Mutating a minibinder against a DeoR/GlpR family transcription regulator

The target is a DeoR/GlpR family DNA-binding transcription regulator from Actinomycetes, or possibly one domain of it: MQLRERMAKAAADMVQDGSVVILDVAPEAALIARNLRGHKVTILTSNLAVLDQVRDDDAVDLVLIGGAVRHHHDSLVGPLAERMITDVAADLMFLCCTGVRGNAVVDDMAVEAPVRQGFIKASQQIVLLADESKFPGTGSFRLCSLTDLNALVTTSGSRKGIQDSFAKDGKKVVVV

The starting binder has 69 residues: MAGMDLEEFRRLVREQFPEVAPEFEQLGEKKQRLALLAAQARAADRKTAEGQREAVARILEKFLLQARQ

Modelled complex:
């Protein structure tokens, strides 16, 4: 199956019932949400594609972080969204990126960055989903440091040195 | 449940769910506010006091699952 689907399934398998989980504005988030259907979880997101996956699912409580809609990105952004995020806390966030460059997780979606950084600050554990193309990938807007991460979900094509670096720092590495 | 603030919700949990009230009080304020929000949303669809209590019970069970592990 597609690598994104395998990473999303692996990510969903990390979620225990009772968790409060933040799902990022990336395409993988909707796939993670699909795999969480029927699970007793609470999802926080600013991603309308996640809403589409779970809006009818009675097992899932969804808190949609409100804001201005960016139609091309299916995201909710702006100062209202950012303020709402300061009032939430999550057990786990699944974060995506367009690149990992040096010690930084980077992306090219500047308008969503403040919301995503707020999500990172609200979360106890942060799991990066990044296939081999993201090492180093692309992107110019820093989301966080690698040291902020607690786990990596990646693909077998990622270099062993990257996987070993995460593991050496005591971080969980899941290879799909 | 509409319009209930967090202190009223804490009191409800202590009075109607005393077996889990200590665990609820340890969640931290932000998670307590999420629990209240989720409970209000589910209770809004319930027409009886018993149904509303069930909605709160379900939310408390979910939010406190990890505390029991």
């Amino acid at each position: 199956m597609q690598l994104r689907e395998r990473m999303a399934k692996a990510a969903a398998d990390m979620v225990q019932d009772g968790s409060v989980v933040i799902l990022d504005v990336a395409p993988e988030a909707a796939l993670i949400a699909r795999n969480l259907r029927g699970h007793k979880v609470t999802i926080l997101t600013s991603n309308l594609a996640v809403l589409d996956q779970v809006r009818d699912d009675d097992a899932v409580d969804l808190v949609l972080i409100g804001g201005a809609v960016r139609h091309h990105h299916d995201s909710l952004v702006g100062p209202l969204a950012e303020r709402m995020i300061t009032d939430v806390a999550a057990d786990l966030m699944f974060l995506c990126c367009t690149g990992v460059r040096g010690n930084a997780v980077v992306d090219d979606m500047a308008v969503e960055a403040p919301v995503r950084q707020g999500f990172i600050k609200a979360s106890q554990q942060i799991v990066l989903l990044a296939d081999e193309s993201k090492f180093p990938g692309t992107g110019s807007f820093r989301l966080c440091s690698l040291t902020d991460l607690n786990a990596l979900v990646t693909t077998s094509g990622s270099r062993k040195g990257i996987q070993d670096s995460f593991a050496k720092d005591g971080k969980k590495v899941v290879v799909v | 449940m509409a319009g209930m603030d967090l202190e009223e919700f804490r009191r409800l949990v202590r009075e109607q769910f005393p077996e889990v009230a200590p665990e609820f009080e340890q969640l931290g304020e932000k998670k307590q506010r999420l629990a209240l929000l989720a409970a209000q949303a589910r209770a809004a669809d319930r027409k009886t006091a018993e149904g509303q209590r069930e909605a709160v019970a379900r939310i408390l069970e979910k939010f406190l699952l990890q505390a029991r592990q």

The target site has a strand surface that includes Val20, Thr42, Leu44, Asp61 and Val63, along with loops carrying Asp17, Lys40, Asp58 and Asp91. The binder meets it with helices 3 and 4. All structures and binding effects here are computed; none is measured. Each mutant is made from, and compared with, the baseline, meaning the best design so far.

1. Problem: Does L65R bind more tightly or more loosely than the starting baseline? Solution: More loosely, by prediction. Leu65 in helix 4 rests against target Asp17 and Gly18. Arginine loses the Gly18 contact and brings its positive charge near target Lys40, so repulsion probably adds to poorer packing.

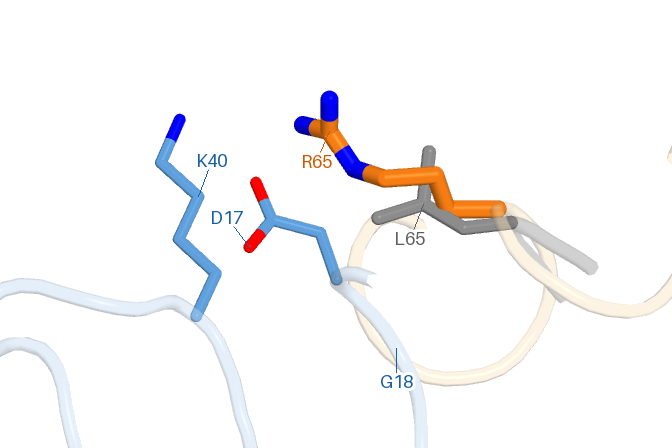
L65R beside target Asp17, Gly18 and Lys40, with the old side chain gray, the new one orange and target residues blue. Throughout, dashed lines are the polar contacts of just the one model drawn; the description keeps to bonds found in a majority of the models.

2. Problem: How does A38I fare against the baseline? Solution: It is predicted to fare better. Ala38 in helix 3 contacts target Asp61, while isoleucine also reaches target Val63. The larger nonpolar side chain likely fills spare room over the strands. A38I joins the baseline.

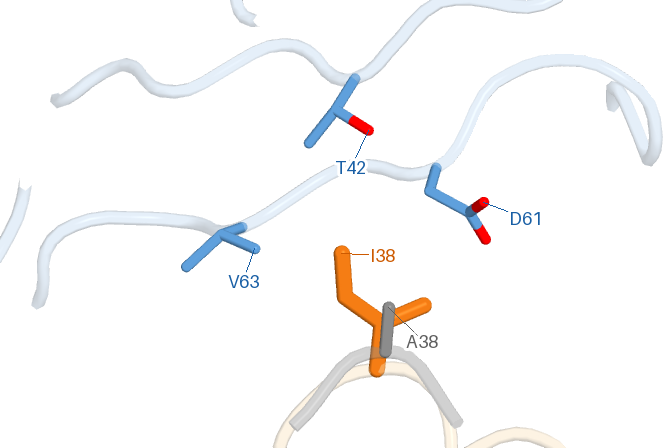
A38I with target Thr42, Asp61 and Val63.

3. Problem: Is the K62R mutant a stronger or weaker binder? Solution: Stronger, as modelled. Like lysine, this helix 4 arginine lies against target Lys40, forms a salt bridge with Asp61 and hydrogen bonds to the backbone of Val41 and Ala59, though it no longer packs against Val41. Binder Arg42 gains a backbone bond to target Val60, while binder Arg58 gains one to target Ala59 and moves its salt bridge from target Asp58 to Asp61. The benefit may come from this rearranged network. K62R is carried forward.

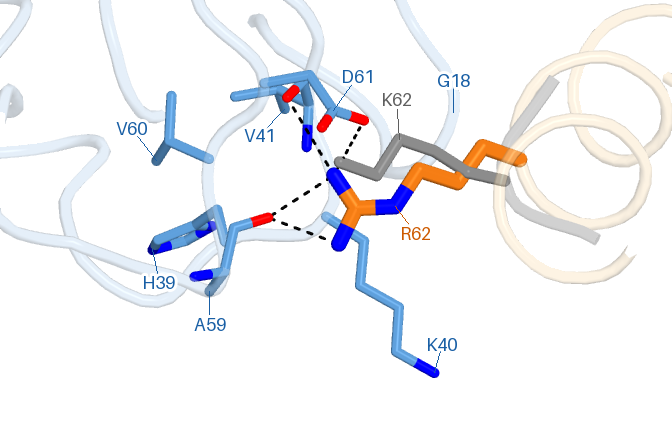
K62R with target Lys40, Val41, Ala59, Val60 and Asp61.

4. Problem: Is binding better after Q69N, or not? Solution: Not better; predicted binding is about unchanged. The binder's last residue, in a loop, grazes target Gln16 as glutamine, and Gln16 and Asp17 as asparagine. Such light contacts seem to matter little, and the baseline keeps Gln69.

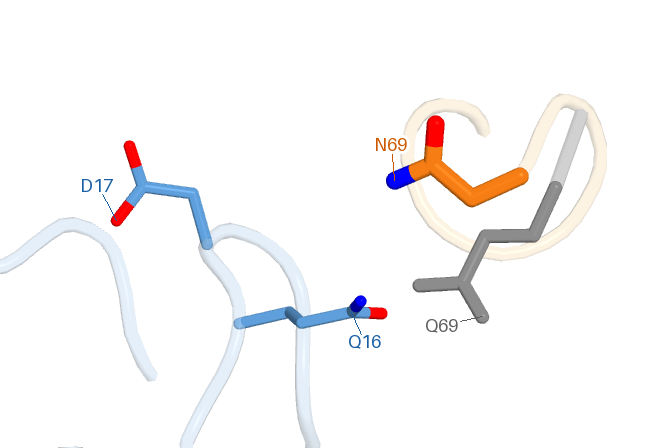
Q69N with target Gln16 and Asp17.

5. Problem: Does K30Y tighten or loosen binding? Solution: It is expected to loosen it. Both side chains at this helix 3 position lie along target Asp87, Val88 and Ala89, but only lysine hydrogen bonds to the backbone of target Thr86. Losing that bond is the likely cost.

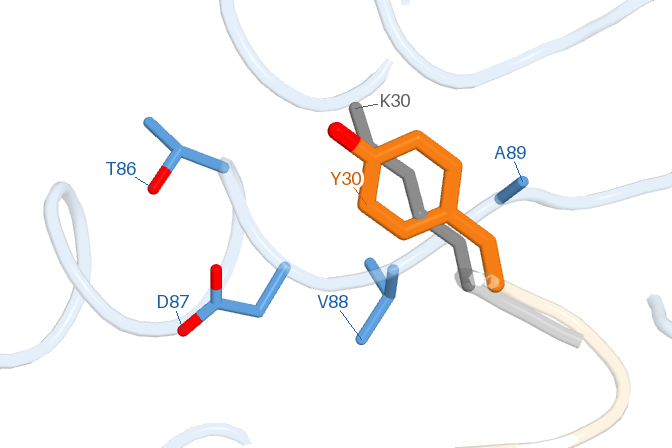
K30Y with target Thr86, Asp87, Val88 and Ala89.

6. Problem: How does the mutant with L34F and L65F fare? Solution: Far worse, in the prediction. In helix 3, Phe34 keeps leucine's contacts with target Val20 and Leu44 and adds Val88. Binder Phe65 keeps target Asp17 but loses Gly18. Rigid rings may fit these places less well than leucine, although the two effects cannot be separated.

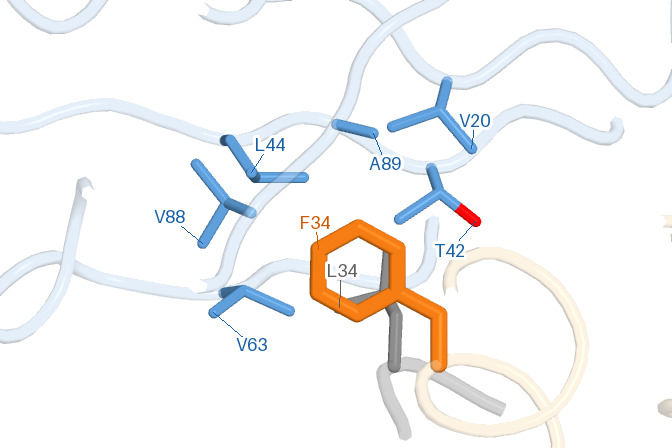
L34F with target Val20, Leu44, Val63 and Val88.

7. Problem: Is the R42E mutant stronger or weaker than the baseline? Solution: Neither; its computed binding is about on par. Arg42 in helix 3 forms salt bridges with target Asp58 and Asp61 and bonds to the target backbone at Asp58 and Val60. Glutamate gives these up and puts negative charge near Asp61. Binder Arg58 also loses its bonds to the target backbone, while binder Arg62 gains packing against target Val41. These contacts do not explain why the reversal is tolerated. Arg42 stays.

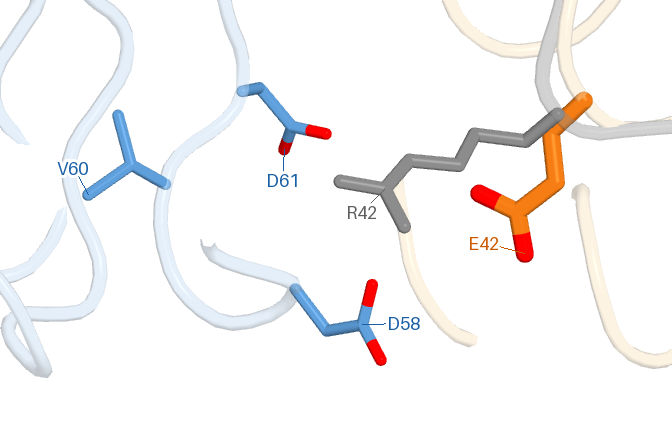
R42E with target Asp58, Val60 and Asp61.

8. Problem: Is binding better after R62W with Q69Y? Solution: No, it is predicted to be worse. Binder Trp62 leans on target Lys40 and Ala59 but lacks arginine's salt bridge and backbone bonds, and binder Tyr69 finds no lasting contact. Binder Glu61 gains a salt bridge with target Lys40, while binder Arg42 loses its bond to target Val60. The polar losses at position 62 are a plausible cause, but neither mutation is tested alone.

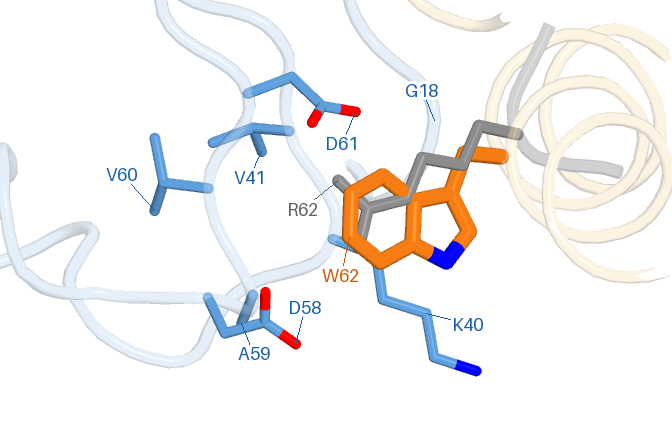
R62W with target Lys40, Val41, Ala59 and Asp61.

9. Problem: Does R42Y bind more tightly or more loosely? Solution: More loosely, as computed. Tyrosine touches and hydrogen bonds to target Asp61, replacing arginine's salt bridges and backbone bonds, and binder Arg58 loses its bond to target Ala59. Glutamate loses those same interactions without a clear penalty, so their loss alone cannot explain this result.

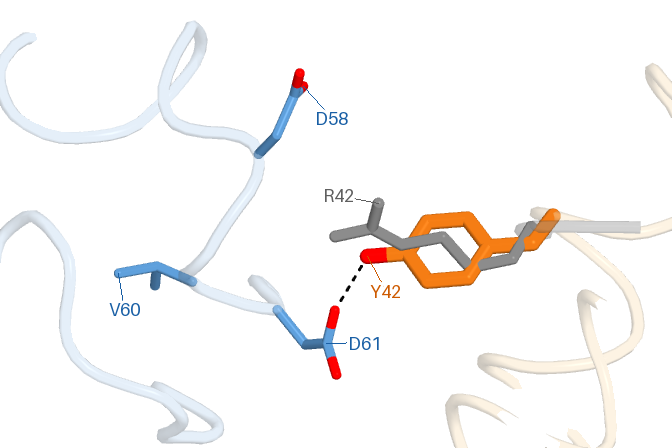
R42Y with target Asp58, Val60 and Asp61.

10. Problem: How does K31N combined with F63Q fare? Solution: It is modelled as much worse. Lys31 in helix 3 pairs with target Asp91, and both it and Phe63 in helix 4 cover target Val20. Asparagine only brushes target Ala89, and glutamine makes no persistent contact. Losing a salt bridge and nonpolar packing together probably explains the drop, in unknown shares.

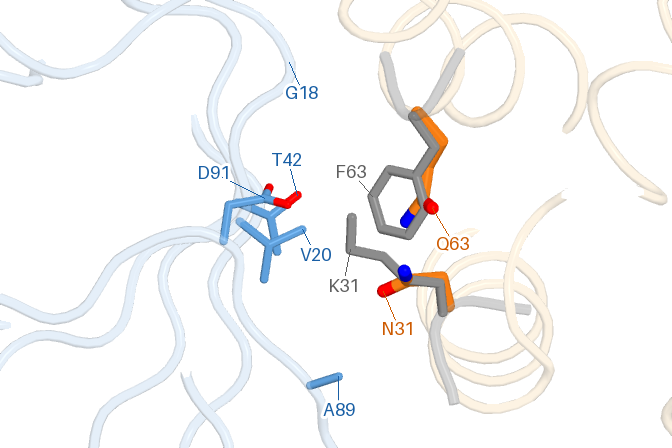
K31N and F63Q with target Val20, Thr42, Ala89 and Asp91.

11. Problem: Does Q66G make a stronger or weaker binder? Solution: Stronger, by prediction. Gln66 in helix 4 sits against target Gly18 and hydrogen bonds to Ser19, whereas glycine only skims target Asp17, Gly18 and Ser19. Reduced contact does not itself explain a gain; perhaps removing the side chain lets the helix end settle against this loop. Q66G enters the baseline.

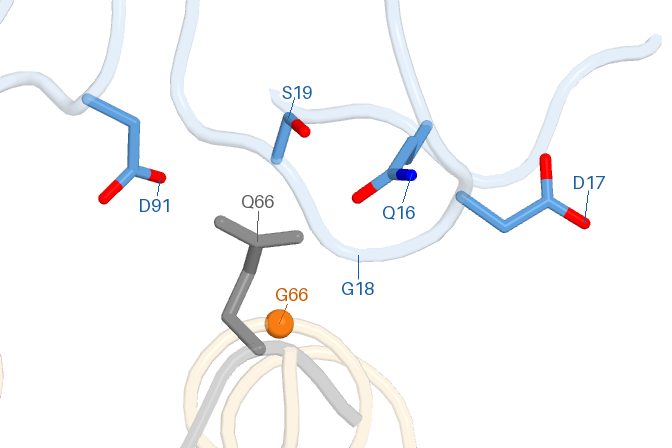
Q66G with target Asp17, Gly18 and Ser19.

12. Problem: Is binding better after R58G with I59W, or not? Solution: Not; it is predicted to be far worse. In helix 4, glycine removes Arg58's salt bridge with target Asp61 and its bonds to the backbone of target Asp58 and Ala59. Binder Trp59 hydrogen bonds to Asp61, which isoleucine hardly reaches. Elsewhere, despite some added packing, binder Arg42 lets go of target Asp58 and Val60, and binder Arg62 sits near the like charge of target Lys40. Together, the mutations appear to disrupt the arginine network.

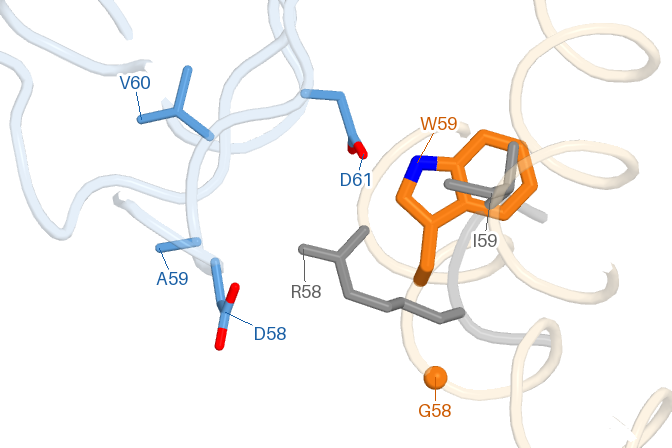
R58G and I59W with target Asp58, Ala59, Val60 and Asp61.

13. Problem: Does L60V with Q69N bind more tightly or more loosely? Solution: More tightly, as modelled. Position 60 in helix 4 has no stable target contact before or after. In this baseline, binder Gln69 already rests on target Gln16 and bonds to the backbone of Asp17, and asparagine does likewise. The contacts leave the gain unexplained. Q69N alone is neutral on an earlier baseline, but that one lacks Gly66, so neither mutation can take the credit. Both are carried forward.

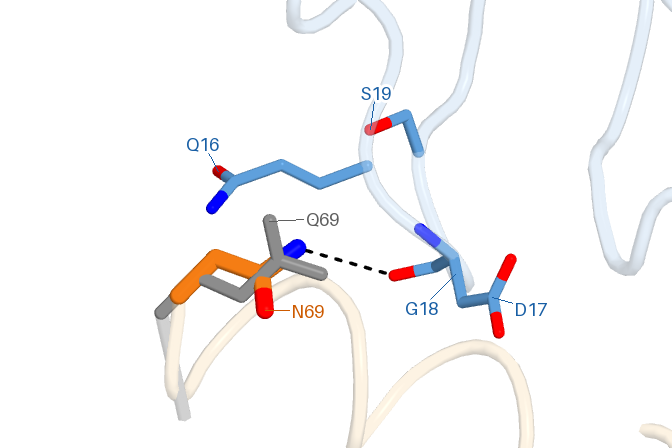
Q69N with target Gln16, Asp17, Gly18 and Ser19.

14. Problem: How does R42I fare against the baseline? Solution: Its predicted binding is worse. Isoleucine scarcely reaches target Asp61 and makes none of arginine's polar contacts, and binder Arg58 loses its bond to target Ala59. A nonpolar side chain may be a poor match for this polar patch.

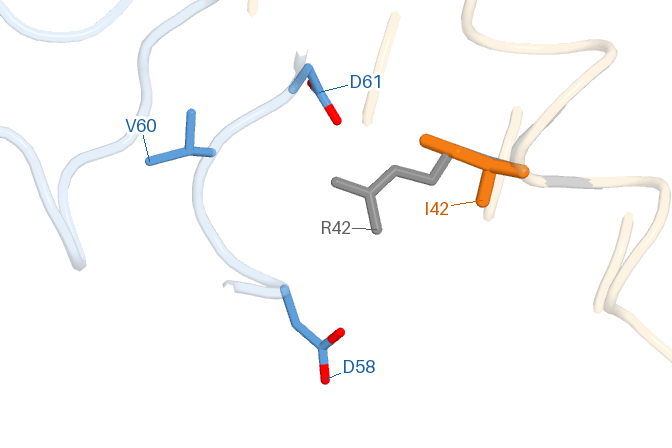
R42I with target Asp58, Val60 and Asp61.

15. Problem: Is the mutant with R42K and N69Y stronger or weaker? Solution: Weaker, as computed. Binder Lys42 retains only the salt bridge with target Asp61, and binder Arg58 again loses its bond to target Ala59. Binder Tyr69 stays against target Gln16 but drops the backbone bond to Asp17. Charge is preserved while hydrogen bonds are lost, and either mutation could be responsible.

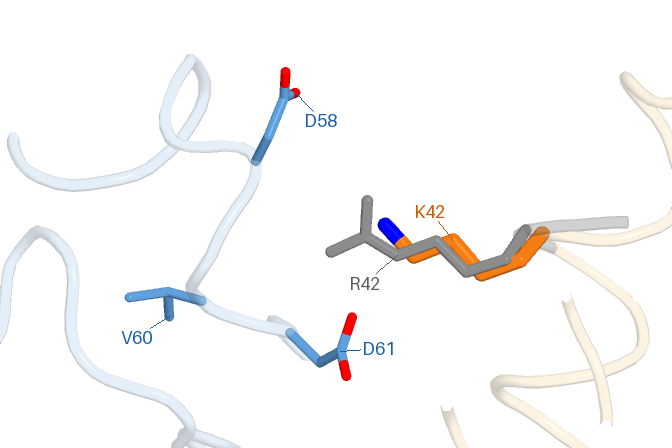
R42K with target Asp58, Val60 and Asp61.

16. Problem: Is binding better after K31R with R62F? Solution: No, it is expected to be much worse. Binder Arg31 keeps lysine's contacts with target Val20 and Asp91. Binder Phe62 still touches target Lys40, but its ring cannot pair with Asp61 or bond to the target backbone. Binder Arg58 and Asn69 also lose backbone bonds, to target Asp58 and Asp17 respectively. This suggests position 62 as the cause, without isolating it.

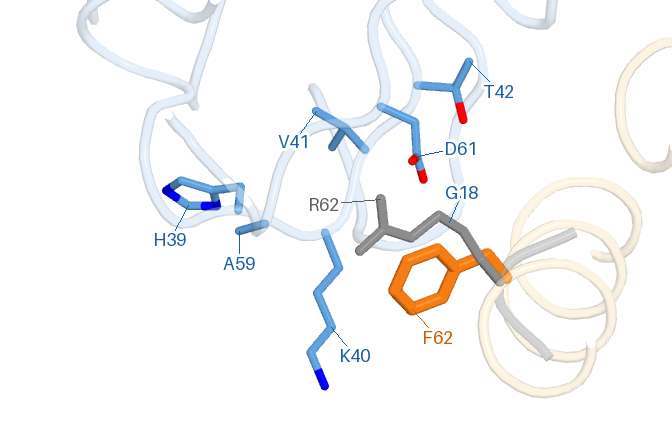
R62F with target Lys40, Val41, Ala59 and Asp61.

17. Problem: Does L34W bind more tightly or more loosely? Solution: Far more loosely, by prediction. Tryptophan keeps target Val20 and Leu44, adds Val63 and Val88, and bonds to the backbone of Ala89. However, binder Lys30 loses its hold on target Thr86, Asp87 and Val88. The bulky ring seems to win contacts at its neighbor's expense.

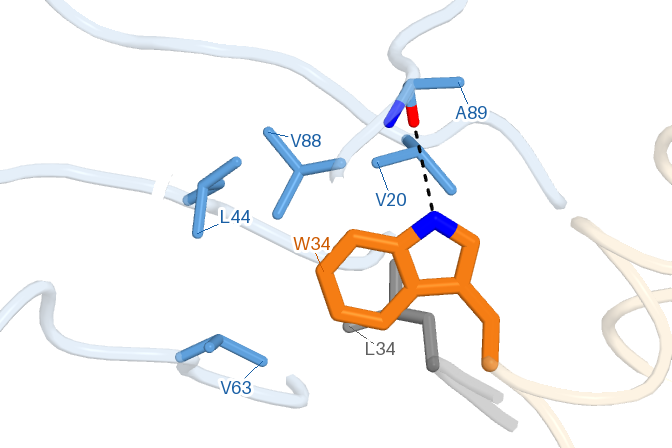
L34W with target Val20, Leu44, Val63, Val88 and Ala89.

18. Problem: How does R42L fare? Solution: It fares worse in the model. Leucine gives up arginine's salt bridges and backbone bonds for a glancing contact with target Asp61. As with isoleucine, a nonpolar group may be unwelcome among these charges, and the baseline stands.

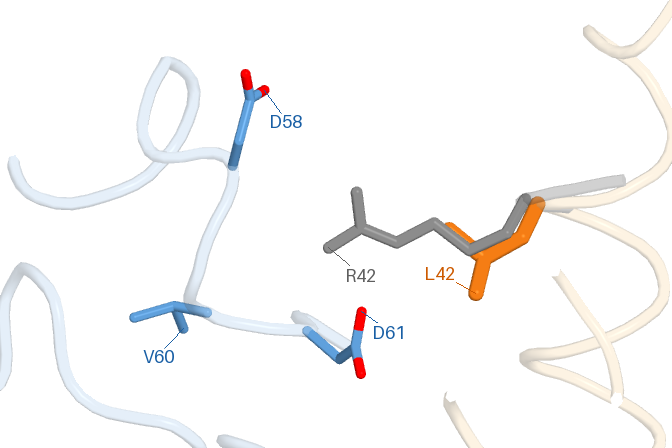
R42L with target Asp58, Val60 and Asp61.

The best design carries A38I, L60V, K62R, Q66G and Q69N. It is predicted to bind far better than the start, with a confidently modelled interface. Its sequence is: MAGMDLEEFRRLVREQFPEVAPEFEQLGEKKQRLALLIAQARAADRKTAEGQREAVARIVERFLLGARN

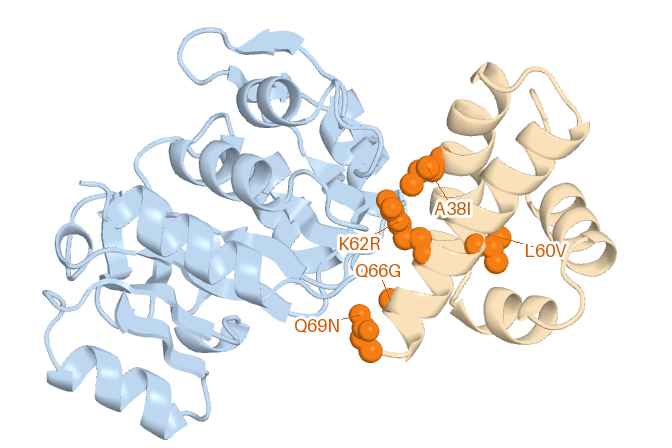
The final complex, with the target pale blue, the binder pale orange and side chains that differ from the start as orange spheres.

Over the target's Val20, Leu44 and Val63, the predictions favor nonpolar side chains: binder Leu34, Leu37 and Ile38 from helix 3, with Phe63 from helix 4. Around target Asp61 and the nearby backbone, they favor positively charged hydrogen bond donors, with arginine preferred to lysine at binder position 62 and retained at 58. Arginine also suits binder position 42, although glutamate does about as well. Binder Lys30 and Lys31 hold the target's Thr86 backbone and Asp91. Beside the target loop from Gln16 to Ser19, the favored binder has Leu65 and a minimal Gly66, while its Val60 and Asn69 are supported only as a pair.

The predictions argue against aromatic rings at binder positions 30, 34 and 42, nonpolar residues at 42, and arginine at 65. On the evidence of double mutants only, they also disfavor rings at 62 and giving up the contacts of binder Lys31, Arg58 and Phe63.